# Side-chain changes in a nanobody designed against a DUF3168 domain-containing protein

The target was a DUF3168 domain-containing protein from Lactobacillaceae.

Target sequence: MTSPMNMLLNSIRDSLKTGDIPVKSRLPDATVPEPFIVIGTHFDDDAPSGKNGYEVLTTDLQIDLFYSIDSRTALEETIYSVKAQIKHATPQITRVTSNTITDDSVGRDVYHVIFIVTAII

Starting nanobody, numbered sequentially like the target: QVQLVESGGGLVQAGGSLRLSCAASGSIDSIVRSGWYRQAPGKQRELVAAILAGWLGGYADSVKGRFTISRDNAKNTVYLQMNSLKPGDTAVYYCNLIYLNNNEVYKYWGQGTQVTVSS

This is the structural model for those sequences.
């Protein structure tokens, strides 16, 4: 039987597969070209245990997009599309926010978009 | 304000092991990514290992199978276990965090710790 958290993650992965950006379960090595999306396969203990005061349990998930630094315009279109794909993956998702930085987490300078996804479990 | 304290460096013979620690303190809502970087004299700083949101480690090709990154969330501490060390691993190792505070993203670098691997 699949846990509610795994069902949520699968819904997001399934929605993102309708796009062209590969989804990885861990941070790939430097030979893997951007763009790609990383969705953790292990829940990093973001369970909503401290939020149960309203009879609604919520959780926050992190999803990371790595994108070429060649065009900010192309990045912004991609952020819009990816955010929509995540938001509409399942009705349980109530909020998706994003922050964009430049970093070298993949061995070279890339745009790194950090999506924080709030969902009801 | 965030502070990073690296420790665990030193001198070790080739084939030996060291464990680096990076302890974070200050106003942090959540850690987005923890990374270890290194810089040898006359070279640019390079990524060694990174971990996103707790579990997913990525490694430079030169350290795969020898180094392991991990995190202790209770202590806000990131570790780099370095096994089978080679003279080419000699460098100053820096911890770097990307973190969220009040819905804003910050990057912070540690001061660095020297690792020297003798043949």
């Amino acid at each position: 039987m699949t846990s509610p958290m795994n069902m949520l993650l699968n819904s997001i992965r399934d929605s993102l597969k309708t796009g062209d950006i590969p989804v990885k379960s861990r941070l790939p090595d430097a030979t893997v070209p951007e763009p790609f999306i990383v969705i953790g396969t292990h829940f990093d203990d973001d369970a909503p245990s401290g939020k149960n005061g309203y009879e609604v349990l919520t959780t926050d998930l992190q999803i990371d997009l790595f994108y070429s630094i060649d065009s900010r315009t192309a990045l912004e279109e991609t952020i819009y599309s990816v955010k929509a794909q995540i938001k509409h993956a399942t009705p349980q998702i109530t909020r998706v926010t994003s922050n964009t930085i430049t970093d070298d987490s993949v061995g070279r300078d890339v745009y790194h978009v950090i999506f924080i996804v709030t969902a009801i479990i | 304000q965030v502070q990073l304290v690296e420790s665990g460096g030193g001198l070790v013979q080739a084939g030996g092991s060291l464990r680096l620690s990076c302890a974070a303190s200050g106003s942090i809502d959540s850690i987005v990514r923890s990374g270890w970087y290194r810089q040898a004299p006359g070279k640019q700083r390079e990524l060694v290992a990174a971990i996103l949101a707790g579990w997913l480690g990525g490694y430079a090709d030169s350290v795969k199978g020898r180094f392991t990154i991990s995190r202790d969330n209770a202590k806000n501490t990131v570790y780099l276990q370095m096994n089978s060390l080679k003279p080419g691993d000699t460098a100053v190792y820096y911890c770097n965090l990307i973190y969220l505070n009040n819905n804003e993203v910050y990057k912070y670098w540690g001061q660095g710790t020297q690792v020297t691997v003798s043949s």

All structures and binding outcomes were computed, with no experimental measurement behind them.

## 1. L52D

In the starting design, the first parent, L52 of CDR2 lay against target L27, V38, D64 and F66. The predicted affinity of L52D marked a steep decline from the parent. No reliable binding mode emerged. Aspartate probably suited this site poorly, putting a negative charge among hydrophobic side chains and beside the target's own D64.

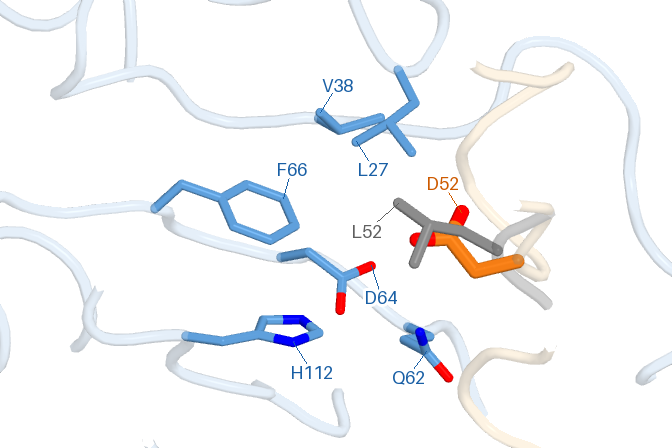
L52D, laid onto the parent's pose, near target L27, V38, D64 and F66, with the old side chain gray, the new one orange and target residues blue. Each close-up shows one of several predicted models, with close polar atoms joined by dashes; the text follows the consensus of the predictions, so the two can differ.

## 2. A53L + L56R

In CDR2, A53 touched target Q62, while L56 rested on target S25, R26 and G40. Once A53L + L56R was introduced, the nanobody became a weaker binder in the prediction. Its placement was uncertain. Leucine may have crowded the target surface, or arginine may have been repelled by target R26.

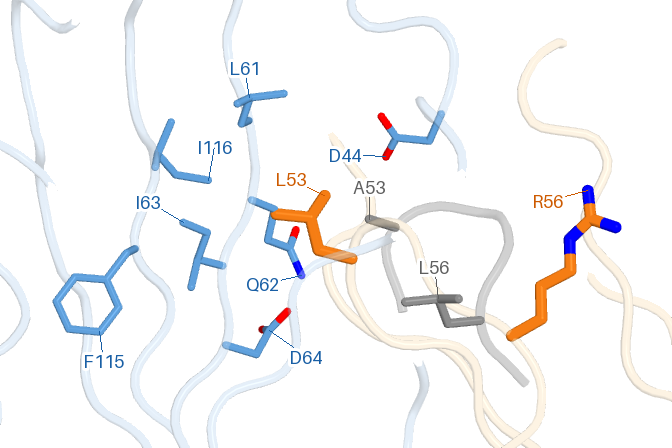
A53L + L56R, laid onto the parent's pose, near target D44, Q62 and D64.

## 3. I98M + L100W

In CDR3, I98 contacted target I101 and D103, and L100 met target I116. Predicted affinity following I98M + L100W turned out much lower. The complex could not be modelled dependably. A flexible methionine and a bulky tryptophan perhaps fitted the target's isoleucines less well than the compact originals.

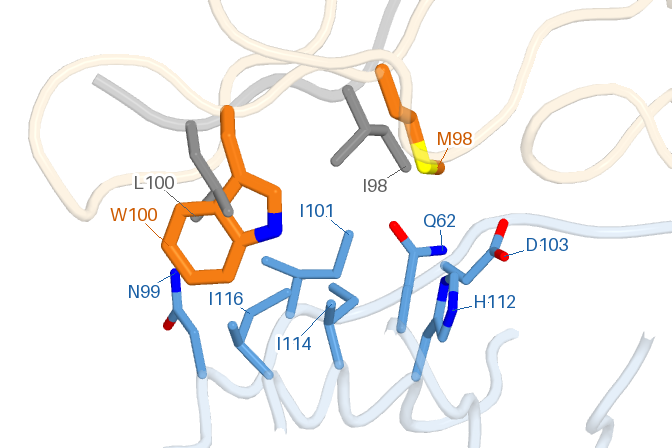
I98M + L100W with target I101, D103 and I116.

## 4. V32L + L56A

V32 of CDR1 lay against target Q62 and I114, with a backbone hydrogen bond to Q62, and L56 touched target S25, R26 and G40. Edited by V32L + L56A, the nanobody was expected to bind less strongly. With no trustworthy pose, neither the longer side chain at 32 nor the shorter one at 56 could be singled out.

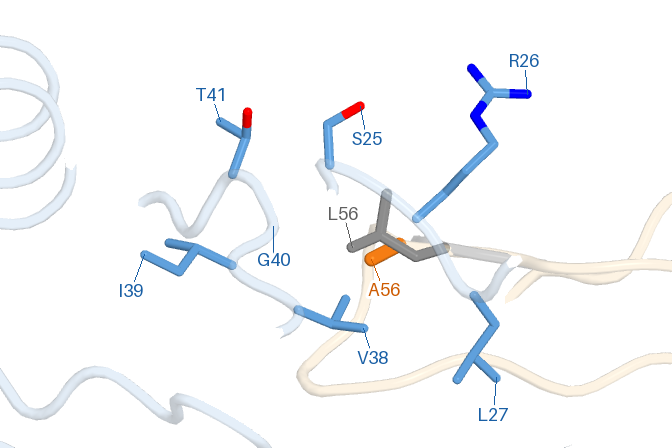
L56A with target S25, R26 and G40.

## 5. G57A

G57 of CDR2 only grazed target R26 and L27. For G57A, the computed affinity represented a decline from the parent. No well-defined complex was obtained, and such faint contacts did not explain the loss. The loop may have needed a backbone conformation that glycine adopts more easily than alanine.

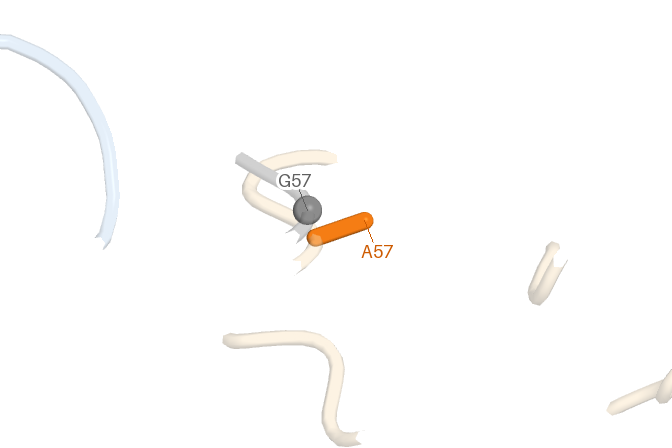
G57A, with no target residue close enough to be drawn.

## 6. S30R + W55Y

S30 of CDR1 had no lasting contact with the target, and W55 of CDR2 leaned on target H42. With S30R + W55Y in place, the nanobody became a tighter binder in the model, and this candidate became the parent.

R30 reached target F43 and I116 and formed a salt bridge with target D60, while Y55 settled against target T41. Binder R33 gained a salt bridge to target D103, although A53, I98 and V105 lost contact with target Q62, D103 and I114, respectively. The new charge pairs plausibly outweighed those losses, but neither change was tested alone.

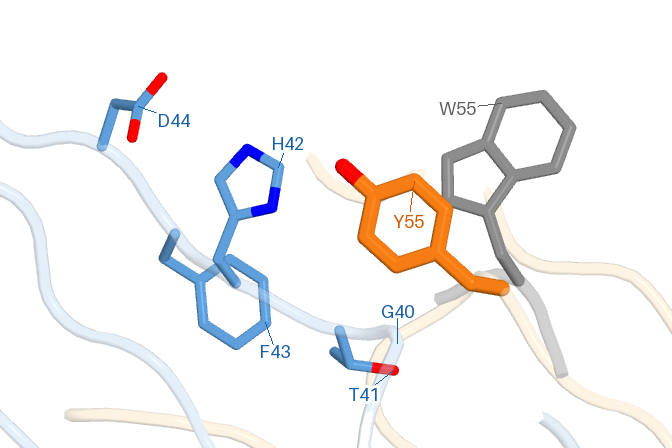
W55Y with target T41, H42 and F43.

## 7. Y55V + V105I

Y55 touched target T41, and V105 of CDR3 lay on target N99 and I101. Modelled affinity after Y55V + V105I proved essentially unchanged, so the parent was kept. V55 met target R26 and V38, and I105 added target I114, but binder L56 left target S25 and R26. Gains and losses may have cancelled.

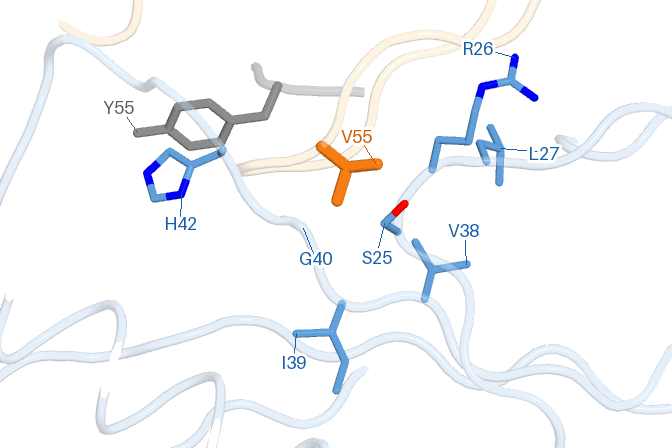
Y55V with target S25, R26 and V38.

## 8. L56A

The parent's L56 rested against target S25 and R26. Given L56A alone, the nanobody was predicted to bind more strongly, and the change was carried forward. A56 merely brushed target R26 and L27, so new contacts did not explain the gain. A smaller residue may have let CDR2 settle more easily. The decline in candidate 4 therefore probably reflected V32L or the different parent.

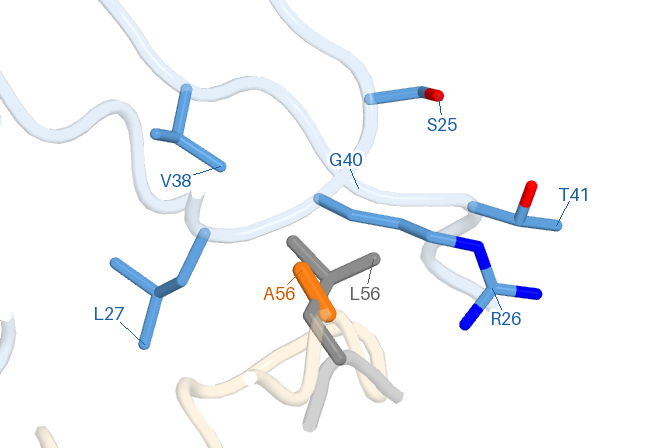
L56A with target S25, R26 and L27.

## 9. R30F + G54P

In this parent, R30 contacted target I116, and the backbone of G54 in CDR2 hydrogen-bonded to target H42. The affinity predicted for R30F + G54P showed a large decline from the parent. No credible pose was found. Proline restricts the backbone and lacks an amide hydrogen, while phenylalanine lacks arginine's polar tip, so either could have been responsible.

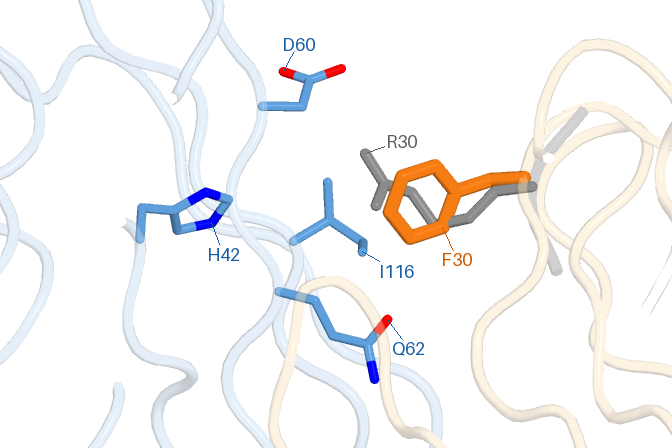
R30F with target H42, D60, Q62 and I116.

## 10. L52Y + G54R

L52 occupied the target patch of L27, V38, D64 and F66, and G54 made its backbone bond to target H42. Once L52Y + G54R was introduced, the modelled nanobody became a far weaker binder.

Y52 kept target F66 but otherwise turned to target S105 and H112, hydrogen-bonding to D103 and S105. R54 paired with target D46, and binder Y55 bonded to target D64, while binder K64 lost its salt bridge to target D29. The new polar contacts apparently could not replace the original fit of CDR2.

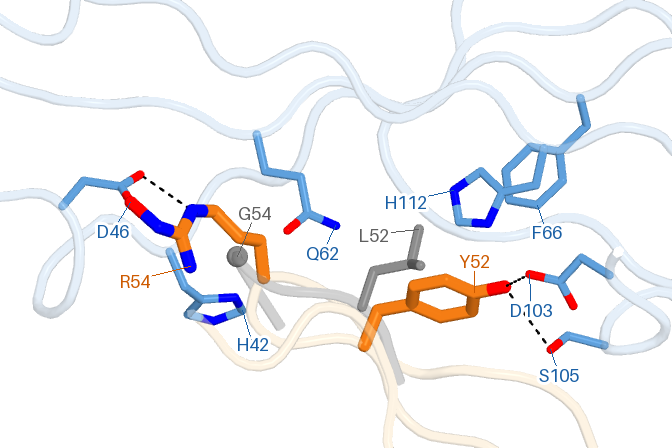
L52Y + G54R with target D46, F66, D103, S105 and H112.

## 11. V32T + L52V + V105Q

V32 contacted target Q62 and I114, L52 sat in its patch around target F66, and V105 here touched target N99, I101 and I114. Computed affinity following V32T + L52V + V105Q came out much lower.

T32 preserved valine's contacts. V52 touched target L27, D64 and H112 but missed V38 and F66, and Q105 retained only target N99. Binder Y55 gained target R26, while K64 and K107 lost their bonds to target D29 and T102. Reduced hydrophobic contact at 52 and 105 was a likely cause.

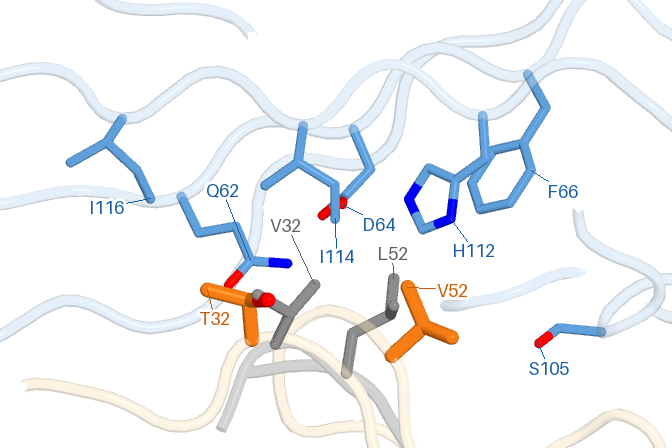
V32T + L52V with target Q62, D64, F66, H112 and I114.

## 12. A53G + V105Y

A53 touched target Q62 in this parent, and V105 spanned target N99, I101 and I114. Carrying A53G + V105Y, the nanobody was expected to bind more strongly, and it became the next parent.

The pose shifted. G53 formed a backbone-to-backbone hydrogen bond with target T41, and Y105 kept target N99 and I114 but not I101. In the framework, Y37 moved from target D104 to S105 and V106, and R45 bonded to the backbone of target S105 as binder R33 lost its bond to that serine. Removing the methyl group at 53 may have let the backbones approach, although the changes were not separated.

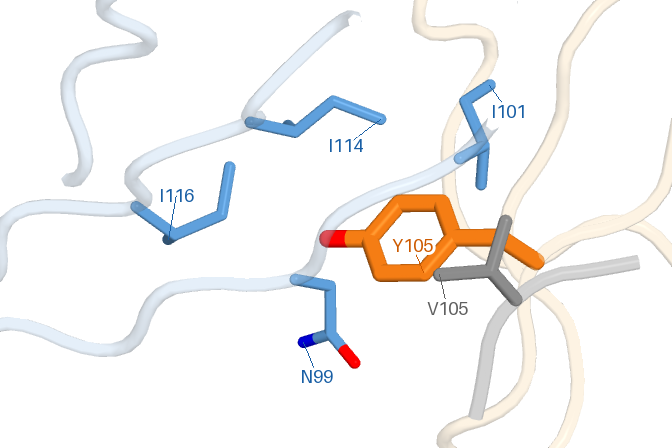
V105Y with target N99, I101 and I114.

## 13. R33K

R33 of CDR1 formed a salt bridge with target D103. For R33K, the prediction was a sharp decline in affinity from the parent. K33 only touched target S105. Binder Y37 lost target V106, and the hydrogen bonds from binder R45 and G53 disappeared. Positive charge alone seemed insufficient: arginine's longer reach and broad guanidinium group probably held the pose in place.

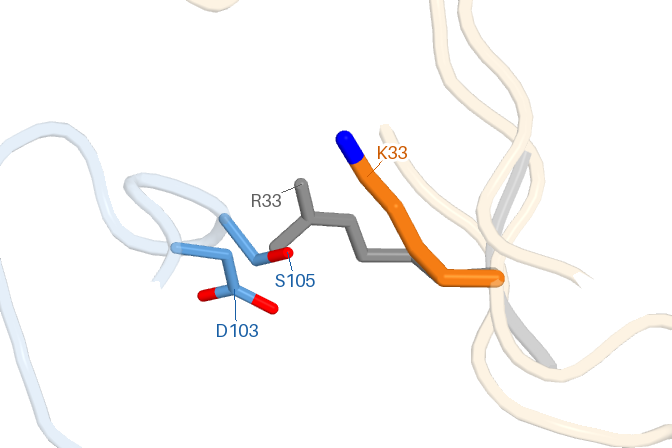
R33K with target D103 and S105.

## 14. R30L

R30 paired with target D60 and lay against target I116. After R30L was introduced, the nanobody became a much weaker predicted binder. It could not be placed with confidence. Leucine offered hydrophobic surface but no partner for nearby polar groups, a limitation it shared with the phenylalanine of candidate 9.

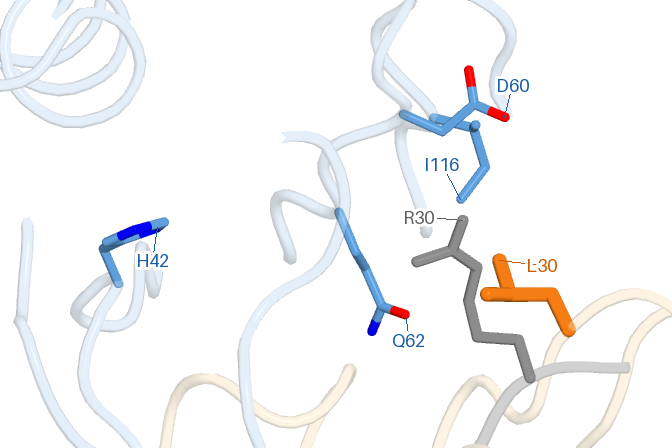
R30L with target D60, Q62 and I116.

## 15. V32F + Y55G + Y105V

V32 bonded to target Q62 and touched I114, Y55 lay on target R26 and T41, and Y105 met target N99 and I114. Predicted affinity following V32F + Y55G + Y105V turned out far lower.

The pose moved. F32 kept its contacts and added target I116, G55 scarcely reached target H42, and V105 exchanged target I114 for I101. Binder R33 lost its salt bridge, and Y37 left target S105 and V106. Extra bulk at 32 or the missing ring at 55 may have displaced the nanobody.

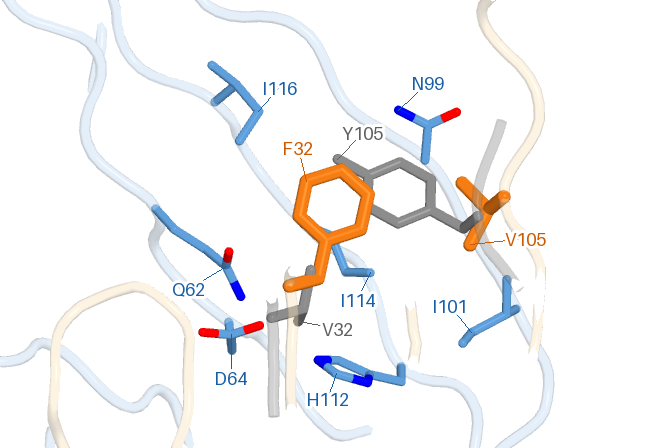
V32F + Y105V with target Q62, I101, I114 and I116.

## 16. V32I + R33K

V32 engaged target Q62 and I114, next to the bridge between R33 and target D103. Edited by V32I + R33K, the nanobody was predicted to bind less strongly.

I32 kept valine's contacts and lay closer against Q62. K33 and Y37 both hydrogen-bonded to target S105, but the bridge was gone, as were Y37's contact with target V106 and the bonds from R45 and G53. The resemblance to candidate 13 implicated lysine, with isoleucine perhaps softening the loss.

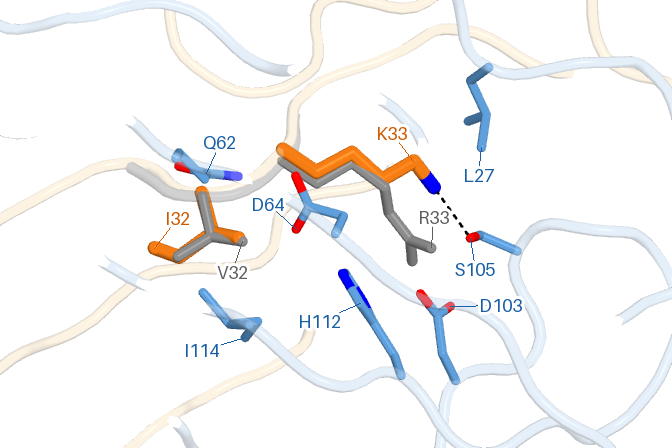
V32I + R33K with target Q62, D103, S105 and I114.

## 17. R30Y + Y59D + Y105V

R30 contacted target D60 and I116, Y59 of CDR2 skimmed target D29, and Y105 touched target N99 and I114. The modelled affinity of R30Y + Y59D + Y105V marked an improvement over the parent, and all three changes were kept.

Y30 lay against target F43, Q62 and I116 and hydrogen-bonded to Q62. D59 remained marginal, while V105 covered target N99, I101 and I114. Binder L100 gained contact with target I116, and K107 lost a salt bridge to target D104. Tyrosine's ring and hydroxyl together plausibly made up for arginine's charge, though no single change could be credited.

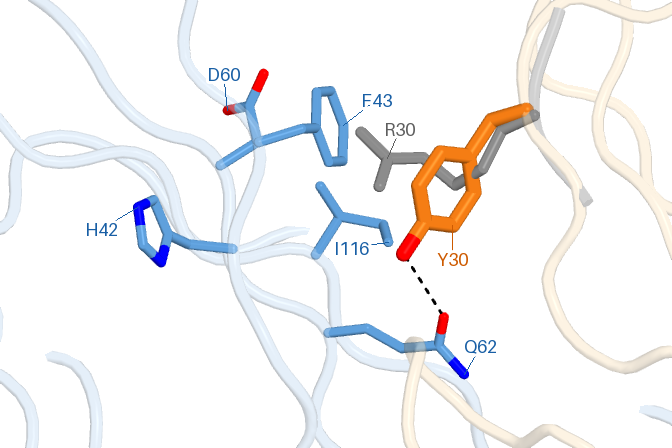
R30Y with target F43, D60, Q62 and I116.

## What the predictions favored

Candidate 17 was the best design overall. It differed from the start by S30Y + A53G + W55Y + L56A + Y59D and was predicted to bind far more strongly, with a confidently modelled interface.

Final sequence: QVQLVESGGGLVQAGGSLRLSCAASGSIDYIVRSGWYRQAPGKQRELVAAILGGYAGGDADSVKGRFTISRDNAKNTVYLQMNSLKPGDTAVYYCNLIYLNNNEVYKYWGQGTQVTVSS

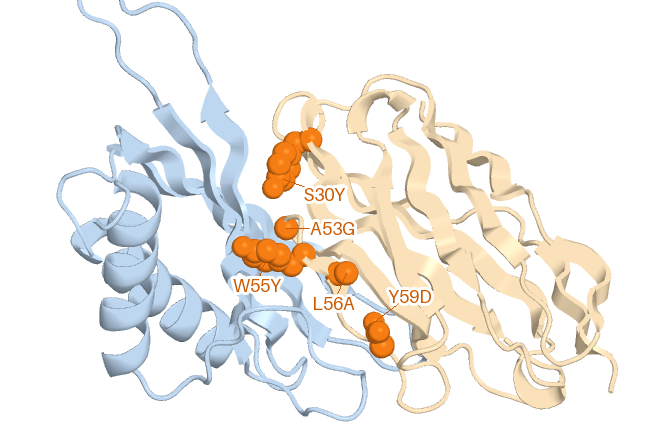
The final complex, with the target pale blue, the nanobody pale orange and side chains differing from the start as orange spheres.

The predictions favored compact hydrophobic side chains on the target's exposed strands: binder L52 against target L27, V38, D64 and F66, and binder V32, I98, L100 and V105 across target I101, I114 and I116. Position 105 also accommodated isoleucine or tyrosine in combination with other changes.

Around this core, they favored arginine at binder position 33 for target D103, and a large residue with a polar tip, tyrosine or arginine, at 30. In CDR2, they favored glycine at 53, 54 and 57, tyrosine at 55 and alanine at 56, with the backbones of G53 and G58 bonding to target T41 and L27. Framework Y37, R45 and W109 held the target loop around S105, and K107 bonded to the backbone of target T102.

The clearest choices to avoid, each predicted to weaken binding on its own, were aspartate at 52, lysine at 33, leucine at 30 and alanine at 57. Every candidate that otherwise replaced L52, altered G54 or enlarged V32 also fared worse in the predictions, although accompanying changes left those causes less certain.